The target is glutathione S-transferase from Amphimedon queenslandica.

Target sequence: MSEYKLYYFNGKGRAEAIRLLFAYKGIKYEDIRLQGEKWTEFKPQTPFGSMPVLEEGGKKLAGSLVVLRYLGEKFGLAGSNAWENAQIASISDFTNDFLTEAIKLHFEKDETKKAELQKRMQEELVPKYLGKLNELATDGYLFGNSFTWVDFQLFHMFQGMDEKFPGVKGMFPNLDKLKANVEANENVAKWLKERPETPF

Starting binder: SGPTPKQLKEYNAVIDELAEEVHKEHPYLTKEITKFSFQPYAKFAYKQNPGVTGDDLRKVLKGVTPDEIEAYLYF

The predicted pose of the binder on its target:
Amino acid sequence: MSEYKLYYFNGKGRAEAIRLLFAYKGIKYEDIRLQGEKWTEFKPQTPFGSMPVLEEGGKKLAGSLVVLRYLGEKFGLAGSNAWENAQIASISDFTNDFLTEAIKLHFEKDETKKAELQKRMQEELVPKYLGKLNELATDGYLFGNSFTWVDFQLFHMFQGMDEKFPGVKGMFPNLDKLKANVEANENVAKWLKERPETPF
Amino acid sequence: SGPTPKQLKEYNAVIDELAEEVHKEHPYLTKEITKFSFQPYAKFAYKQNPGVTGDDLRKVLKGVTPDEIEAYLYF
């Protein structure tokens, strides 16, 4: 019987990095996918009215990156001390900041402001965020020379980036290497092939 | 291949109508945000069944909760 239950919608979204970490470590869990009325019924049982939620031994933990970090630290996909773990979390915050900026561009309705944001994205934000992450990803790992939990966060974000920003592909060879490293893992490759198709 | 222009017009009309309804019921969810979250459902429905109609899509989208609409803002 699995020790872990992961609750999310029927989609990749904010749960997928967690599922990738579970797959990588070969850890059994219940992949619980709630929609519509079943989500509405479950929502009051969540700590903050949101998903993903991890259940371990009847206790619930919320926050997608919090859950990812918790599992990473628990299963040896983290730093060797508090300082290194803070550095990994810092990379995670930096990665998440880029996603936040990219989302703003997508929803800007004013064509003049949208053109300004698109220029800023190309000239400033892409070099700032993806360029720096690419520098950090020596040998295809964001921290050190082996996987940590933040690699799965980036892998999931980066897979969607070619669709959002055409022309990003090929510009960041170390991030390409990171993607290849994650995909080369036998357990991850199996999950990527067998995971449900979903709208998102 | 992909959806015909007639199918795309039909799907987009449903998305536009329901996103307007969502916005009226939940003002914090703009029509733009809701349409963004609904578009993957149309693509997925067509992939599963190229014969999918606007009425089929309407049934699917009416089952999507406001929290799900918000969740799809992040990949």

All the structures and binding outcomes that follow are computed, and none comes from a measurement.

We begin with p.Phe75Leu, at the binder's C-terminus, and predicted affinity stays about level. Phenylalanine lies against the target's Leu99 and Lys164, whereas leucine meets its Gly13, and the backbone of binder Tyr74 picks up a hydrogen bond to target Arg14. Gains and losses may simply cancel. The starting design remains our baseline.

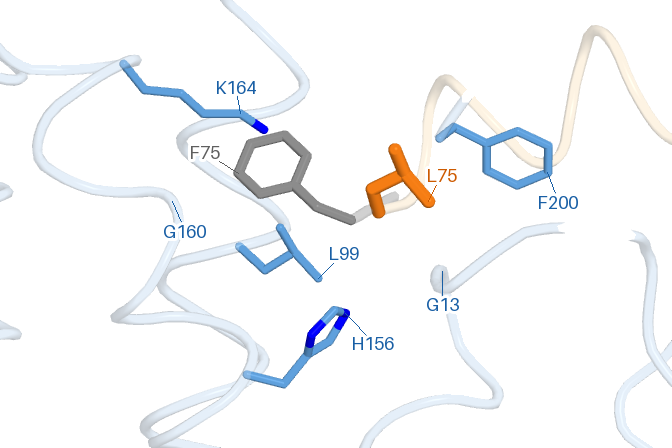
Here is p.Phe75Leu near target Gly13, Leu99 and Lys164, with the old side chain gray, the new one orange and target residues blue. These views use one predicted model apiece and draw its polar contacts as dashes; the text counts only contacts that most of the models share.

The second step combines p.Ile33Val and p.Tyr41Trp, both in helix 2, and the design is predicted to bind better. Valine rests on the target's Phe107, as isoleucine does, and tryptophan takes over tyrosine's contact with the target's Pro199. Aromatic rings stack well on proline, so the broader indole may cover it better, but we cannot credit either mutation separately. Both enter the baseline.

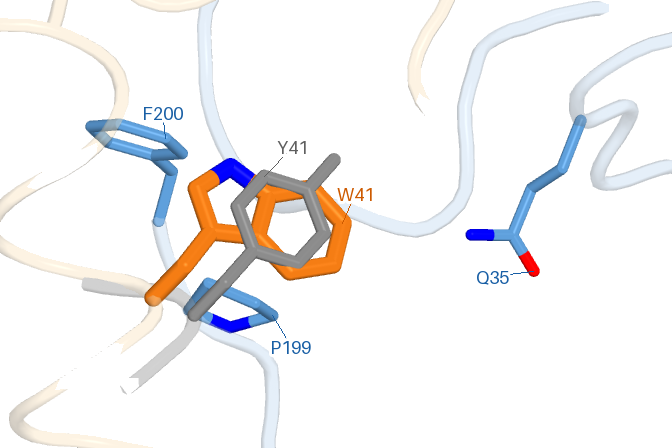
The p.Tyr41Trp mutation is shown with target Gln35, Pro199 and Phe200.

Next comes p.Tyr72Ser in helix 4, and predicted affinity rises sharply. Serine keeps the contact with the target's Phe200, and the binder's neighboring Ala71 now reaches that ring too. A reasonable inference is that tyrosine is too bulky here, and a small side chain lets the helix settle against the target. We carry the serine forward.

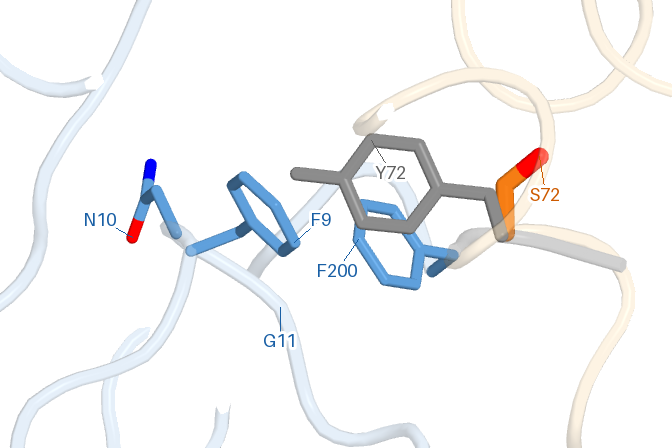
Target Phe9 and Phe200 are drawn beside p.Tyr72Ser.

With p.Phe44His in helix 2, predicted binding hardly changes. Either ring lies along the target's loop at Glu197, Thr198 and Pro199, which suggests that this surface accepts a more polar ring without rewarding it. The baseline keeps Phe44.

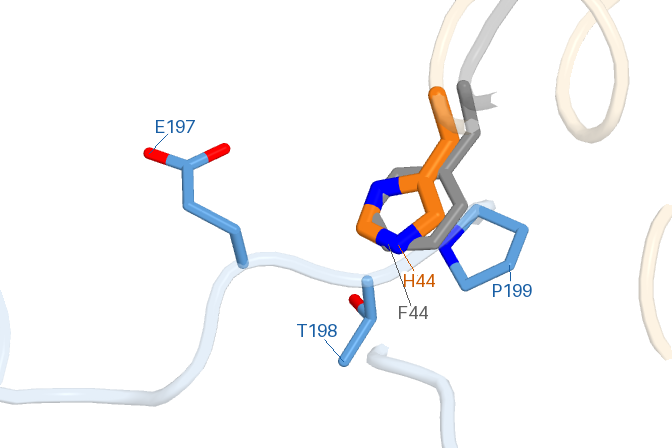
This view shows p.Phe44His with target Glu197, Thr198 and Pro199.

Step five pairs p.Phe44Tyr with p.Phe75Lys, and is expected neither to help nor to hurt. Tyrosine covers the same target loop as phenylalanine. In the current baseline, binder Phe75 nestles among the target's Leu99, Ala102, Met157, Met161 and Lys164; lysine trades all that for a backbone hydrogen bond to target His156. That largely hydrophobic packing may matter less than its extent suggests. Neither mutation is kept.

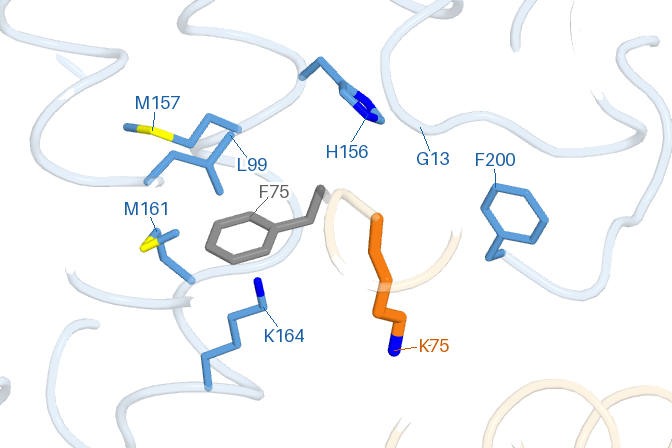
Around p.Phe75Lys we see target Leu99, His156, Met157, Met161 and Lys164.

Now p.Phe44Tyr comes with p.Glu32Asp, also in helix 2, and the design is predicted to bind about as well as the baseline. Tyrosine again preserves the loop contacts. Binder Glu32 leans on the target's Lys109, while the shorter aspartate loses that contact and sits near the target's Glu111. These like charges look unfavorable, yet the pair of mutations shows no clear cost. The baseline stands.

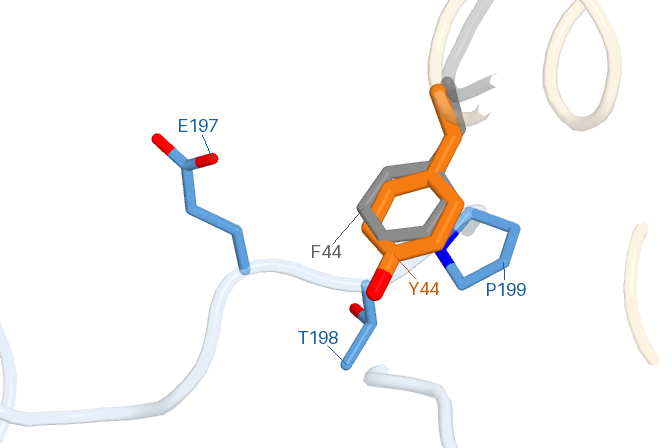
Target Glu197, Thr198 and Pro199 appear alongside p.Phe44Tyr.

Staying in helix 2, p.Phe36Ser leaves predicted affinity essentially unchanged. The phenylalanine ring sits against the target's His106, which serine only grazes. Apparently the ring contributes little, though with nothing gained by removing it, Phe36 stays.

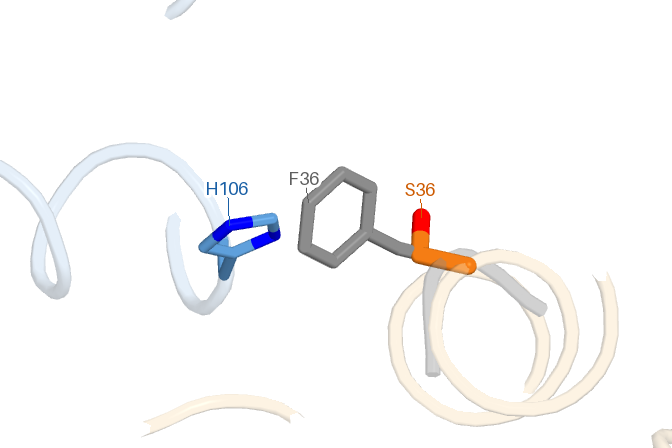
Here p.Phe36Ser is drawn with target His106.

One helical turn along, p.Pro40Lys is expected to help. Proline makes only glancing contact with the target's Pro199, and lysine ends up near the target's Lys164, a like charge, so the contacts do not explain the gain. One possibility is that the helix benefits from losing proline, which cannot donate a backbone hydrogen bond. Lys40 joins the baseline.

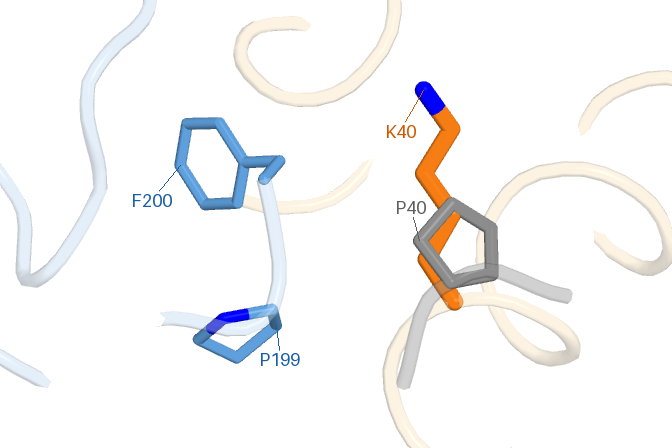
The p.Pro40Lys mutation appears with target Pro199 and Phe200.

Step nine is p.Ala71Trp in helix 4, and predicted affinity falls steeply. Alanine fits against the target's Phe9 and Phe200. Tryptophan keeps Phe9 and reaches the target's Arg14, but gives up Phe200. Nearby, binder Tyr74 loses target Leu99, and binder Phe75 loses target Ala102. The large ring probably pushes this end of the binder out of position. We keep alanine.

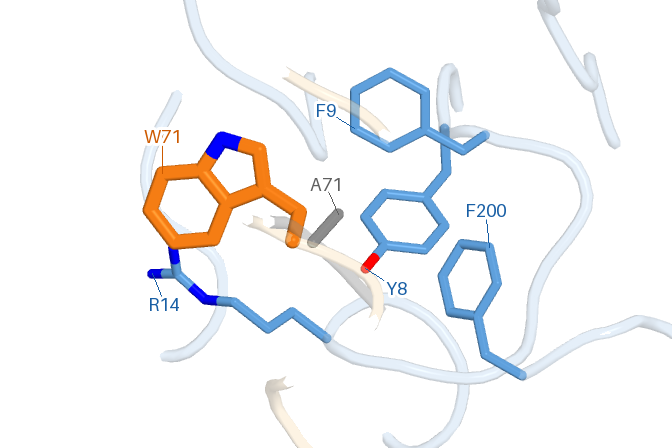
Target Tyr8, Phe9, Arg14 and Phe200 are shown around p.Ala71Trp.

Combining p.Val33Ser with p.Ser72Ile gives what is expected to be a much weaker binder. Valine touches the target's His106 and Phe107, while serine retains only His106. Isoleucine still meets the target's Phe200, but binder Tyr74 parts from target Leu99. Lost hydrophobic contact at binder position 33 could be responsible, as could branched bulk at 72, and this step cannot separate them. Both mutations are set aside.

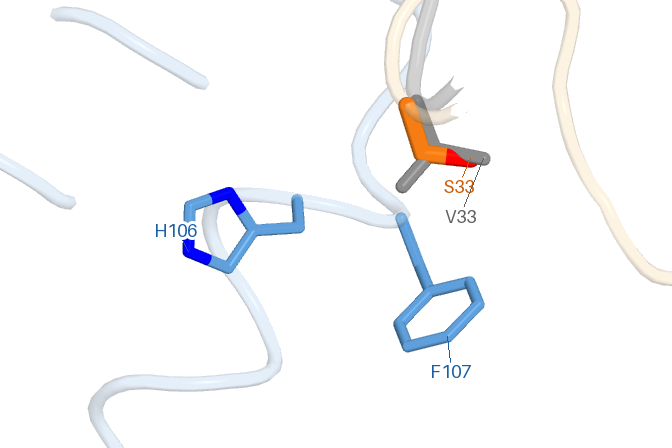
This close-up shows p.Val33Ser with target His106 and Phe107.

The next step brings p.Trp41Ser together with p.Ser72Pro, and the design is predicted to bind worse. Tryptophan spans the target's Pro199 and Phe200, whereas serine merely brushes Pro199. The new proline maintains contact with target Phe200 but may distort helix 4, and the binder's tail loses some packing on target Leu99 and Ala102. Either mutation could account for the decline, and neither goes forward.

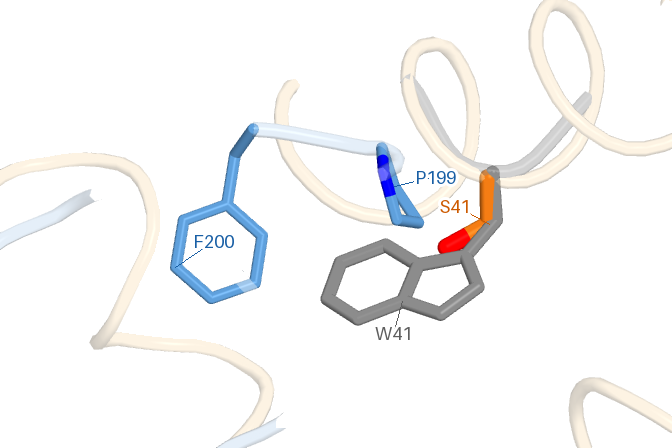
We see p.Trp41Ser beside target Pro199 and Phe200.

Back at the C-terminus, p.Phe75Thr makes little difference to predicted affinity. In place of phenylalanine's broad packing, threonine just skims the target's Leu99, His156 and Lys164. Taken with the leucine and lysine variants, this suggests a permissive position. Phe75 remains in the baseline.

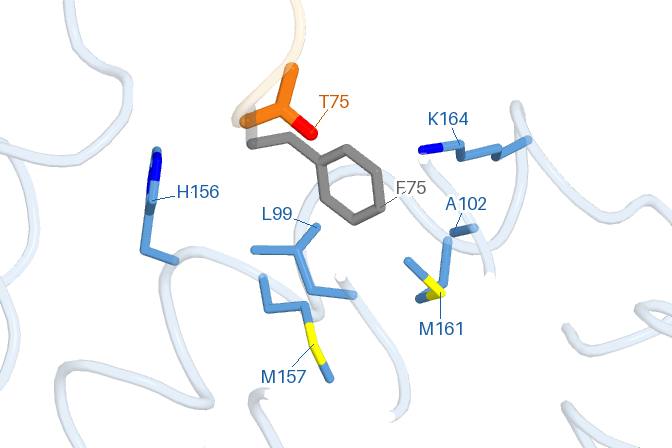
The view of p.Phe75Thr includes target Leu99, Ala102, His156, Met157, Met161 and Lys164.

Then p.Phe44His returns, this time on the baseline carrying Lys40, and predicted binding holds steady. Histidine again matches phenylalanine's contacts with the target's Glu197, Thr198 and Pro199, so the rings seem interchangeable in this background too. The mutation is not adopted.

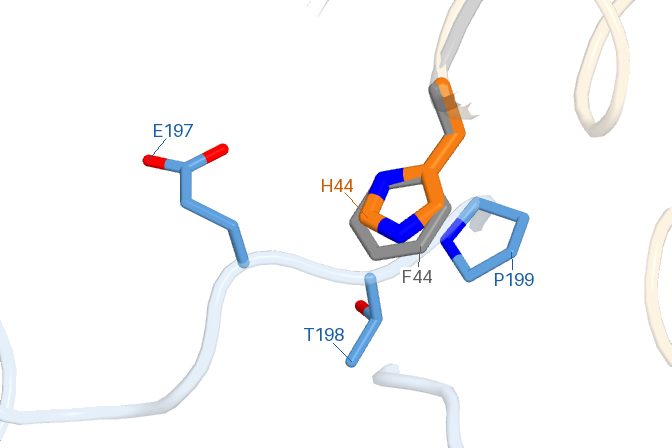
Target Glu197, Thr198 and Pro199 are drawn next to p.Phe44His.

Over in helix 1, p.Leu8Glu is expected to be roughly neutral. Neither leucine nor glutamate makes lasting contact with the target, which is probably why even a switch from hydrophobic to charged has so little effect. The baseline retains Leu8.

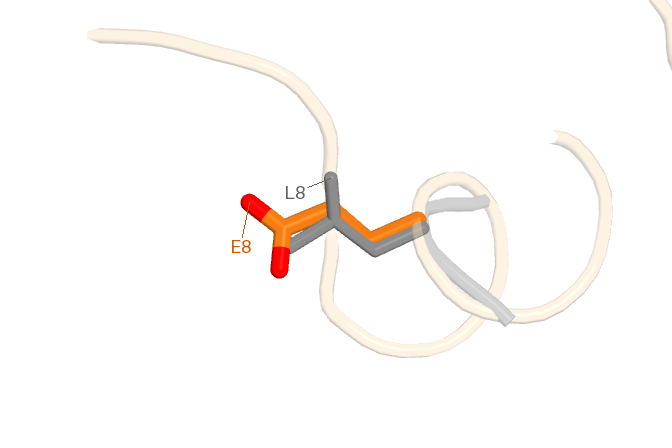
Here is p.Leu8Glu, with no target residue near enough to draw.

With p.Val33Ala in helix 2 and p.Glu68Ile in helix 4, predicted affinity falls. Alanine still touches the target's Phe107, and its backbone hydrogen-bonds to that of target His106. Isoleucine keeps glutamate's contact with target Phe9 and adds target Gln35 and Phe200, but loses the hydrogen bond to the backbone of target Gly36. Binder Thr65 also leaves Gly36, while binder Lys43 gains a salt bridge to target Glu163. The lost hold on Gly36 may outweigh these additions, although shrinking the valine could contribute as well. We keep neither mutation.

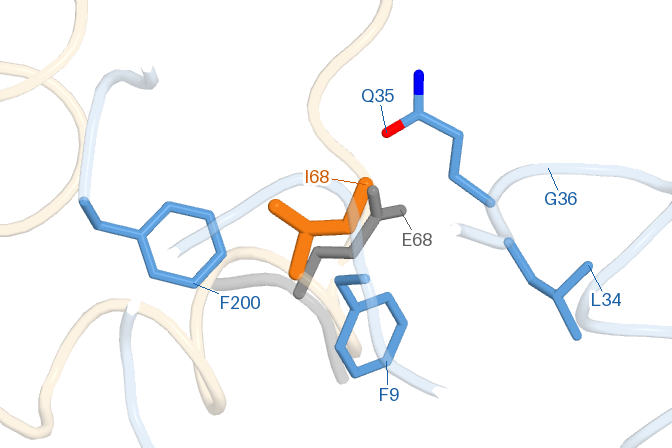
The p.Glu68Ile mutation is shown among target Phe9, Leu34, Gln35, Gly36 and Phe200.

The best design in this series therefore carries p.Ile33Val, p.Pro40Lys, p.Tyr41Trp and p.Tyr72Ser, and is expected to be a far stronger binder than the start, with a confidently modelled interface.

Its sequence is: SGPTPKQLKEYNAVIDELAEEVHKEHPYLTKEVTKFSFQKWAKFAYKQNPGVTGDDLRKVLKGVTPDEIEASLYF

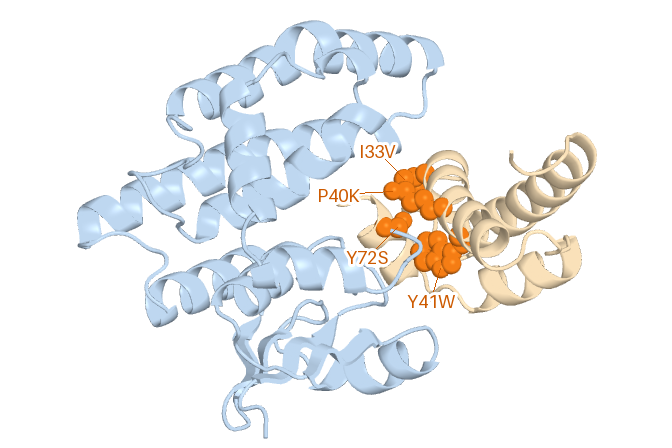
The whole final complex has the target in pale blue and the binder in pale orange, with side chains that differ from the start as orange spheres.

So what does this target want from a binder? Most clearly, the predictions favor small side chains where helix 4 meets the target's Phe9 and Phe200: alanine at binder position 71 and serine at 72. On helix 2 they favor lysine over proline at 40, along with valine at 33 against target His106 and Phe107, and tryptophan at 41 across target Pro199 and Phe200. They also lean toward glutamate at 68, hydrogen-bonded to target Gly36. The evidence for 33, 41 and 68 comes only from paired mutations.

The modelled interface also includes salt bridges from binder Lys47 to target Glu197 and from binder Asp67 to target Lys43, plus packing by binder Leu73 and Tyr74, though no step tests these. Binder positions 8, 32, 36, 44 and 75 tolerate the replacements tried. The predictions argue most strongly against bulk at 71 or 72 and, more tentatively, against proline at 72, trimming 33 or 41 to a very small side chain, and making 68 hydrophobic.